Scientist: The target is a helix-turn-helix domain-containing protein from Actinomycetota: MTGELKERVRELRATGQSPKEIARALGVKPSIVAPLVREIAAETVTSAPELVGSWVSAGWSTGLSVAPDRGWTDAAAGEPGTGGLVSVLVARRHGYNRVSICGYLADVYCLGVKVTHGPEIMDERGMRQFRDFFFSDYSGYQEAPIELARQLVYGSEEYASGLGFSSFEDFEQVKGHLGDLEGPSAITFGRDGRPFYVPSPQDDQNKVHRQLRRAVGDDFGYVEIDAEDDA

The starting nanobody, numbered sequentially along its chain, is: DVQLVESGGGLVQPGGSLRLSCAASGFTLSDAAMGWFRQAPGKEREFIGSISGRSGSTFYAVSEKGRFTISRDNSKNTLYLQMNSLRPEDTAVYYCAALAADGRRLTIYWGQGTLVTVSS

Co-folded model of the target and the binder:
């Protein structure tokens, strides 16, 4: 009785009917339907939103060692890299023609997750346009399995943590779009297995150099930056 | 504070050319990916193309390749959109945008837009 009634309530709720409408349709009191609607809603809240897609920047694998049995591809494999910068974008369903997106910029050679974007709600056309803009610093981007997205973001963050670089609070707000990393590490981070620092304009370069020296002595590479360098 | 101010819009005849400018303040162009968007009446905003902050490399939406050119002048902190062979369907408000870090968050900054009307 209760299980059969609950499944009938679930079917009618999925069509958008209110508890009162459901009660009328089933010939029962609203007081019987309301707890069932709450149970069904609680079950729905524990479900992860549908993955619409995940994407990674072309060149993501440059300088990394990747387990060959995963079959992950890189459209720009073997081309000059982006100095260890990899961007990841994840979109999850947020209703009809609506998606929620999160973006992640990771330094896979050294600093881990540098910045994030989202969550941000948009329609699907807006997402495709934002995606092109989001990856515009790269030669391109490609669809990727969610496992690859997880390995790149969580793995680079763990690598940076092992070097003594702290994760940041805002990263916690966006982890939900990735979900949990399951399974063993498939990627060896660093450039060819070594920390390699390519400065960004927002970095405190001296602080990064000091921390790297504390962690690995002189066993790291770096590019000398000159943000004021004139061409 | 980050500000983006577009200019150079106006009325132009079909087949004509127009150069839009986007003056940026509050950040250096080489620190951010910059792009152009447009919104025609009754339509959704449409990506035109972008220029990389780091490399200066450009990327264009497929439909706009060949007629529009994005460039920048770092000494003036100004982004440009050169539009050639203009058509009535290019009539739109044109927006400059920057994707730049604000702390640990990427934020999209928008200008107010400049109107381009292509009509005989």
């Amino acid at each position: 009785m209760t299980g059969e009634l609950k499944e009938r309530v679930r079917e009618l709720r999925a069509t958008g009917q209110s508890p009162k409408e459901i009660a009328r349709a089933l010939g029962v009191k609203p007081s019987i339907v309301a707890p069932l609607v709450r149970e069904i809603a609680a079950e729905t809240v524990t479900s992860a939103p549908e993955l619409v897609g995940s994407w990674v920047s072309a060149g993501w694998s440059t300088g990394l060692s990747v387990a060959p049995d995963r079959g992950w591809t890189d459209a720009a494999a073997g081309e000059p890299g982006t100095g260890g910068l990899v961007s990841v974008l994840v979109a999850r369903r947020h209703g009809y023609n609506r998606v929620s997106i999160c973006g992640y910029l990771a330094d896979v050679y050294c600093l881990g997750v540098k910045v994030t974007h989202g969550p941000e709600i948009m329609d699907e056309r807006g997402m495709r346009q934002f995606r092109d803009f989001f990856f515009s610093d790269y030669s391109g981007y490609q669809e990727a399995p969610i496992e690859l997205a997880r390995q790149l973001v969580y793995g680079s963050e763990e690598y940076a943590s092992g070097l003594g670089f702290s994760s940041f609070e805002d990263f916690e707000q966006v982890k939900g779009h990735l979900g949990d990393l399951e399974g063993p590490s498939a990627i060896t981070f660093g450039r060819d297995g070594r920390p390699f620092y390519v400065p960004s304009p927002q970095d405190d370069q001296n602080k990064v150099h000091r921390q790297l020296r504390r962690a690995v002595g002189d066993d790291f590479g770096y590019v000398e930056i000159d943000a004021e360098d004139d061409a | 504070d980050v500000q983006l101010v577009e200019s150079g819009g106006g009325l132009v005849q079909p087949g004509g050319s127009l150069r839009l400018s986007c003056a940026a303040s509050g950040f250096t162009l080489s620190d951010a990916a910059m792009g152009w968007f447009r919104q025609a009446p009754g339509k959704e905003r449409e990506f035109i193309g972008s220029i990389s902050g780091r490399s200066g490399s450009t990327f264009y939406a497929v439909s706009e390749k060949g007629r529009f050119t994005i460039s920048r002048d770092n000494s003036k902190n100004t982004l440009y959109l050169q539009m050639n062979s203009l058509r009535p369907e290019d009539t739109a408000v044109y927006y400059c945008a920057a994707l730049a870090a604000d702390g640990r968050r990427l934020t999209i900054y928008w200008g107010q837009g400049t109107l381009v009307t292509v009509s005989s």

Colleague: All the structures and binding effects we discuss are computed predictions, and none is measured.

Scientist: What does L99N do in the binder's CDR3 loop?

Colleague: It ranks far worse than the start. Leu99 rests against the target's Phe133 and Phe134, and a small polar amide is probably a poor partner for those rings. The variant cannot be placed reliably on the target, so its contacts are unknown.

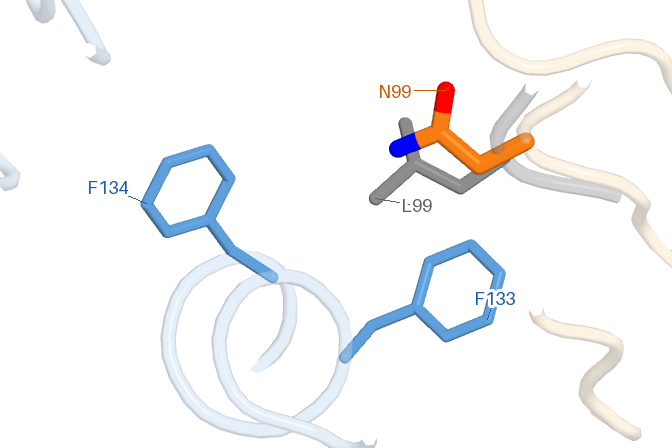
L99N laid onto the earlier design's pose near target Phe133 and Phe134, with the old side chain gray, the new one orange and target residues blue. Each close-up shows one of several predicted models, with close polar atoms joined by dashes; the discussion ignores those that don't recur across predictions.

Scientist: What about A33Y in CDR1 together with R54V in CDR2?

Colleague: The pair ranks far worse than the start. Ala33 only grazes the target's Phe133, Ser136 and Asp137, as Arg54 does its Thr82, Leu85 and Asp137. Tyrosine may be too bulky, or the lost positive charge may matter, but there is no dependable pose and neither mutation can be singled out.

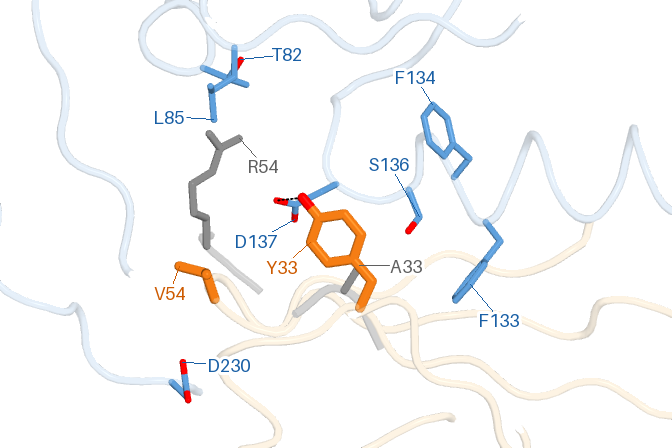
A33Y and R54V near target Thr82, Leu85, Phe133, Ser136 and Asp137.

Scientist: How does L99I fare?

Colleague: It ranks worse than the start, with no trustworthy placement. Isoleucine is hydrophobic like leucine but branches closer to the backbone, which suggests that shape also matters against the target's Phe133 and Phe134.

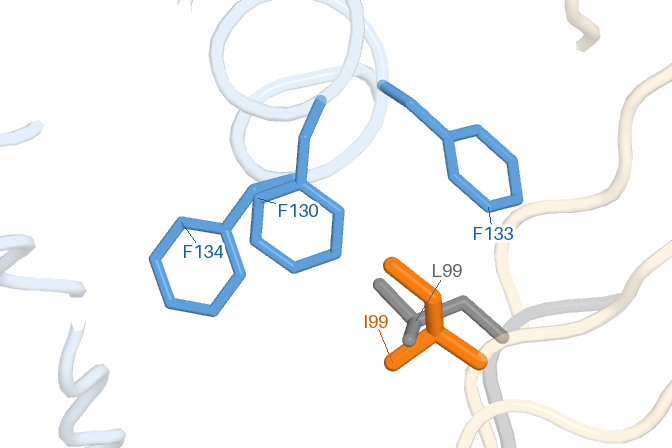
L99I beside target Phe130, Phe133 and Phe134.

Scientist: And R105Y with L106G, both in CDR3?

Colleague: That variant ranks far worse than the start. Arg105 hydrogen-bonds to the backbone of target Gly118 and lies against target Asp170. Leu106 nestles among the target's Val115, His117 and Phe134, while its backbone bonds to Thr116 and His117. Glycine removes that side chain and could loosen the loop, but the new pose is uncertain and the tyrosine may share the blame.

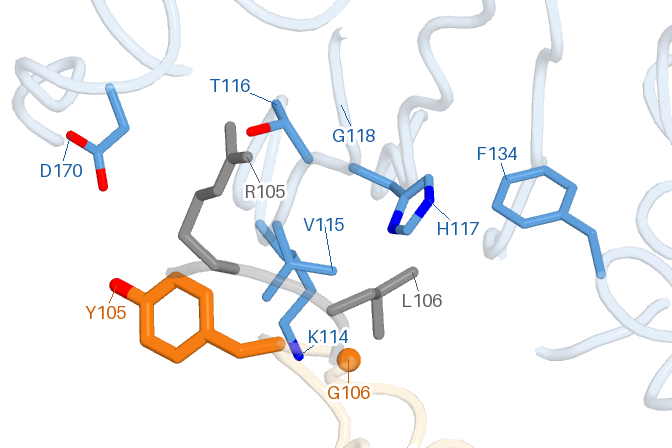
R105Y and L106G laid onto the earlier design's pose, near target Val115, Thr116, His117, Gly118, Phe134 and Asp170.

Scientist: What comes of S50T in CDR2 plus R104F in CDR3?

Colleague: Together they rank far worse, so the start remains the running best. Ser50 sits against target Phe133, and Arg104 pairs backbones with target Thr116 while leaning on target Phe168. An extra methyl or a rigid ring could disturb these fits, but with two mutations and no reliable pose, the cause stays open.

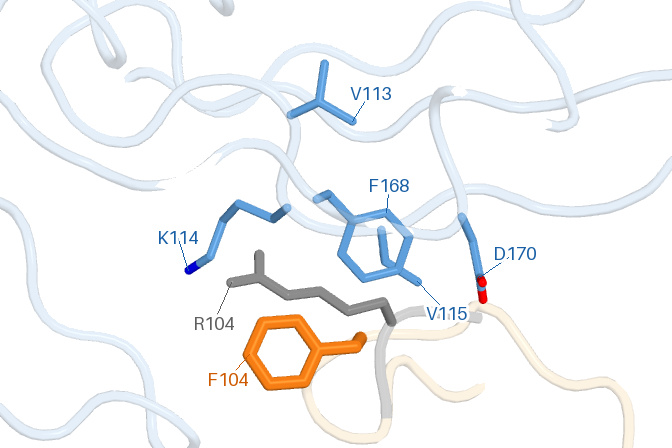
R104F near target Val113, Lys114, Val115, Phe168 and Asp170.

Scientist: What does A33I do?

Colleague: It ranks far better and becomes the running best. Where alanine hardly reaches the target, isoleucine presses against its Phe133 and Asp137, and binder Ser50 gains a hydrogen bond to target Ser136. The larger aliphatic side chain seems to fill spare room beside the ring.

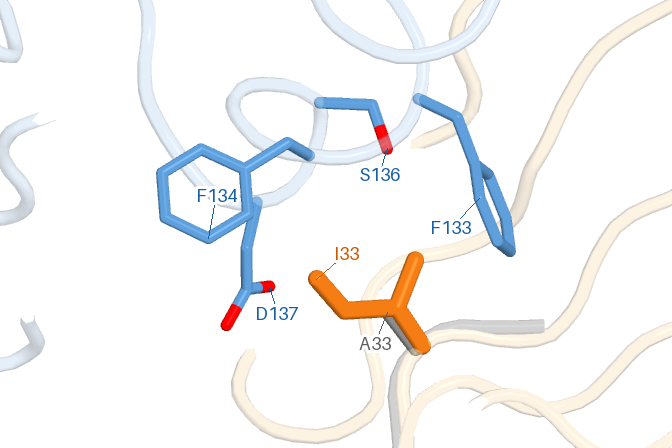
A33I beside target Phe133, Phe134, Ser136 and Asp137.

Scientist: With Ile33 in place, how about G53S in CDR2?

Colleague: This ranks better and is carried forward too. In the running best, Gly53 only brushes target Asp137, whereas serine hydrogen-bonds to it through both backbone and side chain. A small hydroxyl suits a carboxylate, which plausibly explains the gain. The binder's framework residues Arg45 and Phe47 also gain backbone hydrogen bonds to target Arg125 and Gln129, respectively.

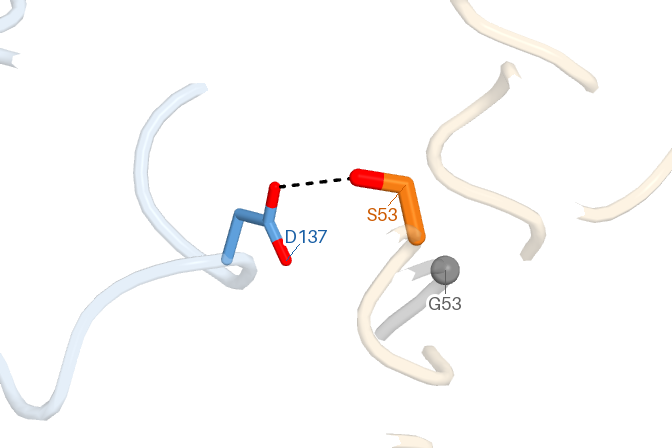
G53S beside target Asp137.

Scientist: What happens with I33A on that background?

Colleague: The reversal ranks far worse than the running best. Close contact with target Phe133 and Asp137 fades, and target Ser136 loses both its hydrogen bond with binder Ser50 and its contact with binder Phe59. Ser53 apparently cannot make up for the missing bulk, so Ile33 stays.

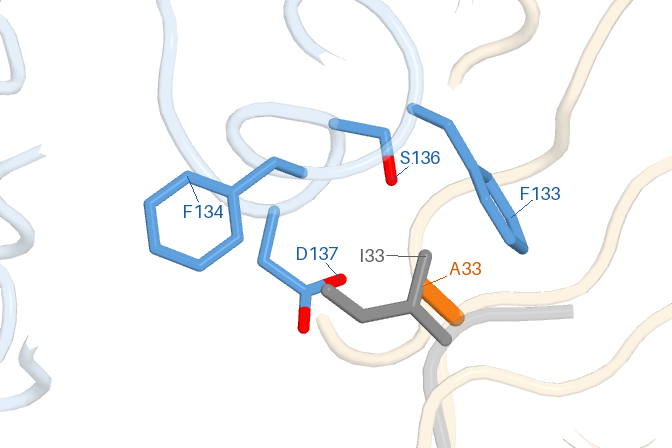
I33A near target Phe133, Phe134, Ser136 and Asp137.

Scientist: And R104G?

Colleague: It ranks far worse. Glycine keeps the backbone pairing with target Thr116, but gives up arginine's hydrogen bonds to the backbone of target Val113 and Lys114, along with its contact with target Phe168. Elsewhere, binder Arg54 gains a salt bridge to target Asp137, while binder Arg45 and Ile108 lose contacts. Backbone pairing alone appears insufficient here.

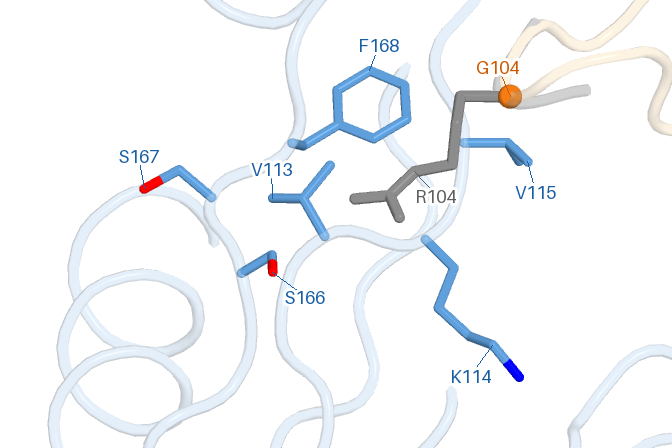
R104G near target Val113, Lys114, Val115 and Phe168.

Scientist: Where does L99Q land?

Colleague: It ranks far worse than the running best. Glutamine still touches target Phe133 and even hydrogen-bonds to its backbone, but leucine's contact with target Phe134 is gone, and binder Phe59 parts from target Ser136. The added bond seems a poor trade for a hydrophobic fit against both rings.

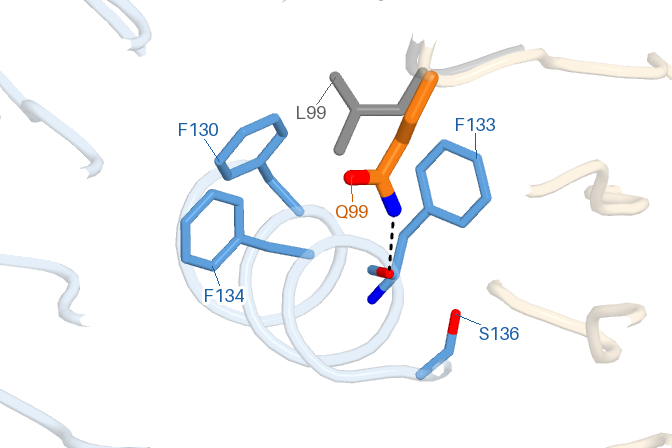
L99Q beside target Phe130, Phe133, Phe134 and Ser136.

Scientist: What about D102E in CDR3?

Colleague: The ranking is about the same, so Asp102 stays. Neither residue makes a lasting contact with the target, and the charge is unchanged. Binder Arg104 picks up a contact with target Lys114, to no evident benefit.

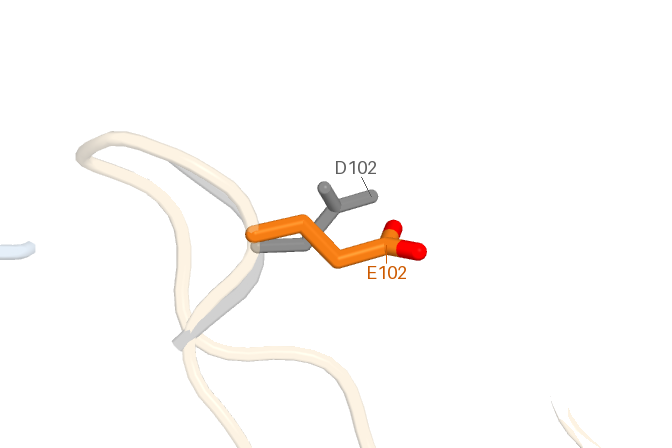
D102E, with no target residue close enough to be drawn.

Scientist: How do L99Q and R104G behave together?

Colleague: They rank far worse, as each does alone. Position 99 again loses target Phe134, and position 104 keeps only its backbone pairing with target Thr116. The binder's Glu44 and Arg45 also lose their salt bridge and hydrogen bond, respectively, to target Arg125. Binder Leu106 gains contact with target Phe134, but that does not rescue the variant.

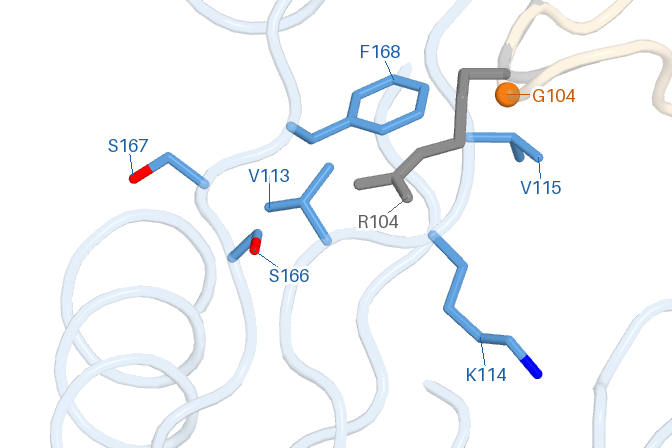
R104G in the double variant, near target Val113, Lys114, Val115 and Phe168.

Scientist: What is the effect of R105N?

Colleague: It ranks about level with the running best and is not kept. Arginine's hydrogen bond to the backbone of target Gly118 disappears, and asparagine merely skims the target's Thr116 and Asp170. Binder Leu106 gains contact with target Phe134, so the lost bond may be either minor or offset.

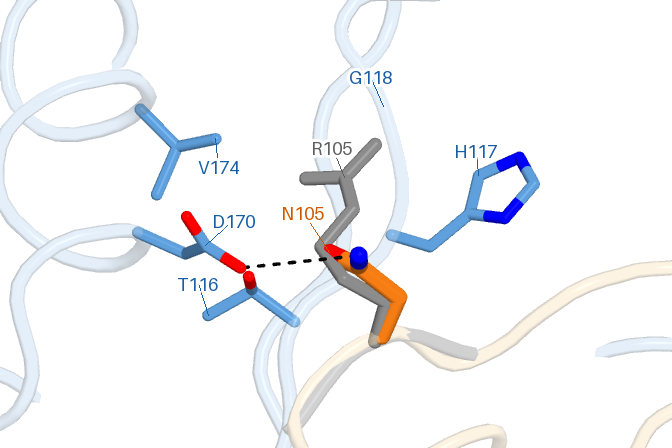
R105N near target Thr116, His117, Gly118 and Asp170.

Scientist: And R105H?

Colleague: The ranking again hardly moves, and Arg105 stays. Histidine lies against the target's His117 and Gly118 in place of the hydrogen bond. This position seems to tolerate different polar side chains.

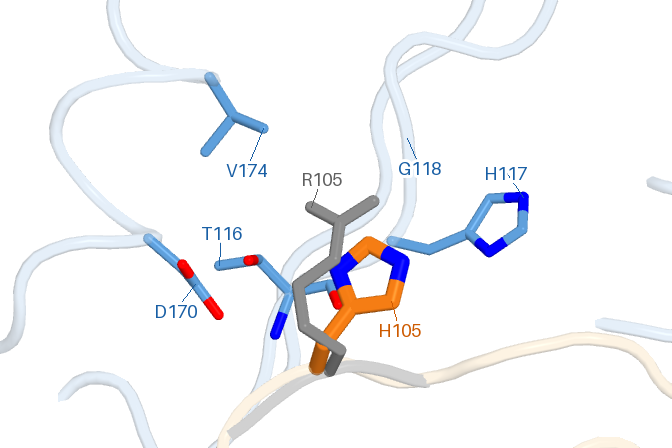
R105H near target Thr116, His117, Gly118 and Asp170.

Scientist: What about F59M in CDR2 with R104H?

Colleague: The pair ranks better and becomes the running best. Met59 keeps phenylalanine's contact with target Asp132 but not with target Ser136, which binder Ile33 now touches. His104 loses the hydrogen bond to target Val113, yet retains the bonds to the backbones of target Lys114 and Thr116 and the contact with target Phe168. These contacts do not clearly explain the gain, and neither mutation can be credited alone.

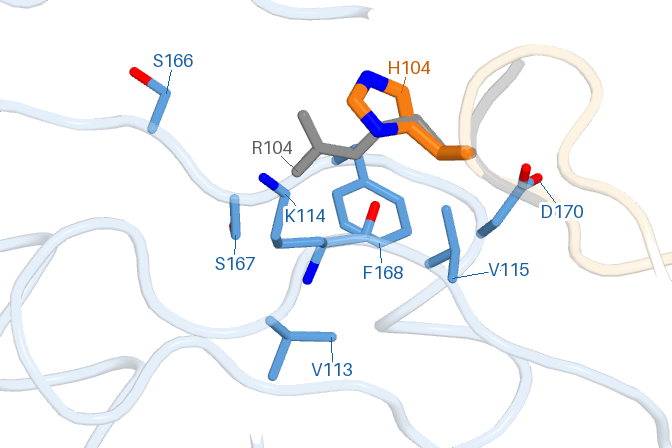
R104H near target Val113, Lys114, Val115, Phe168 and Asp170.

Scientist: Which design is best overall?

Colleague: The one carrying A33I, G53S, F59M and R104H. It ranks far better than the start, and its interface is predicted with confidence: DVQLVESGGGLVQPGGSLRLSCAASGFTLSDAIMGWFRQAPGKEREFIGSISSRSGSTMYAVSEKGRFTISRDNSKNTLYLQMNSLRPEDTAVYYCAALAADGHRLTIYWGQGTLVTVSS

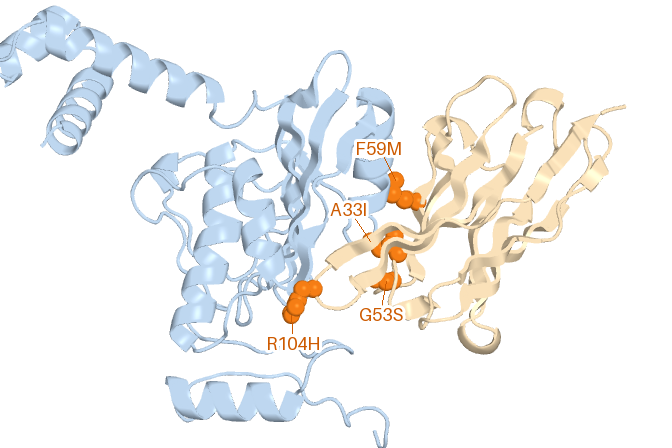
The whole final complex, with the target pale blue, the binder pale orange and side chains that differ from the start as orange spheres.

Scientist: So what does this target want from a binder?

Colleague: The predictions favor hydrophobic cover for its Phe130, Phe133 and Phe134. The clearest preferences are for isoleucine at binder position 33 and leucine at 99. The binder's Phe37, Phe47, Ala97, Leu106 and Ile108 complete that cover, though none is tested alone.

Around this patch, they favor small hydrogen-bonding side chains, with binder Ser50 meeting target Ser136, and binder Ser52 and Ser53 meeting target Asp137. In CDR3, positions 104 and 106 pair backbones with target Thr116, and 104 appears to need a side chain such as histidine or arginine that reaches both target Phe168 and the backbone of target Lys114. Binder positions 102 and 105 look more forgiving.

The changes to avoid, on these predictions, are a polar amide or isoleucine at 99, alanine at 33 and glycine at 104. Tyrosine at 33, phenylalanine at 104 and glycine at 106 are also suspect, although each appears only alongside another mutation.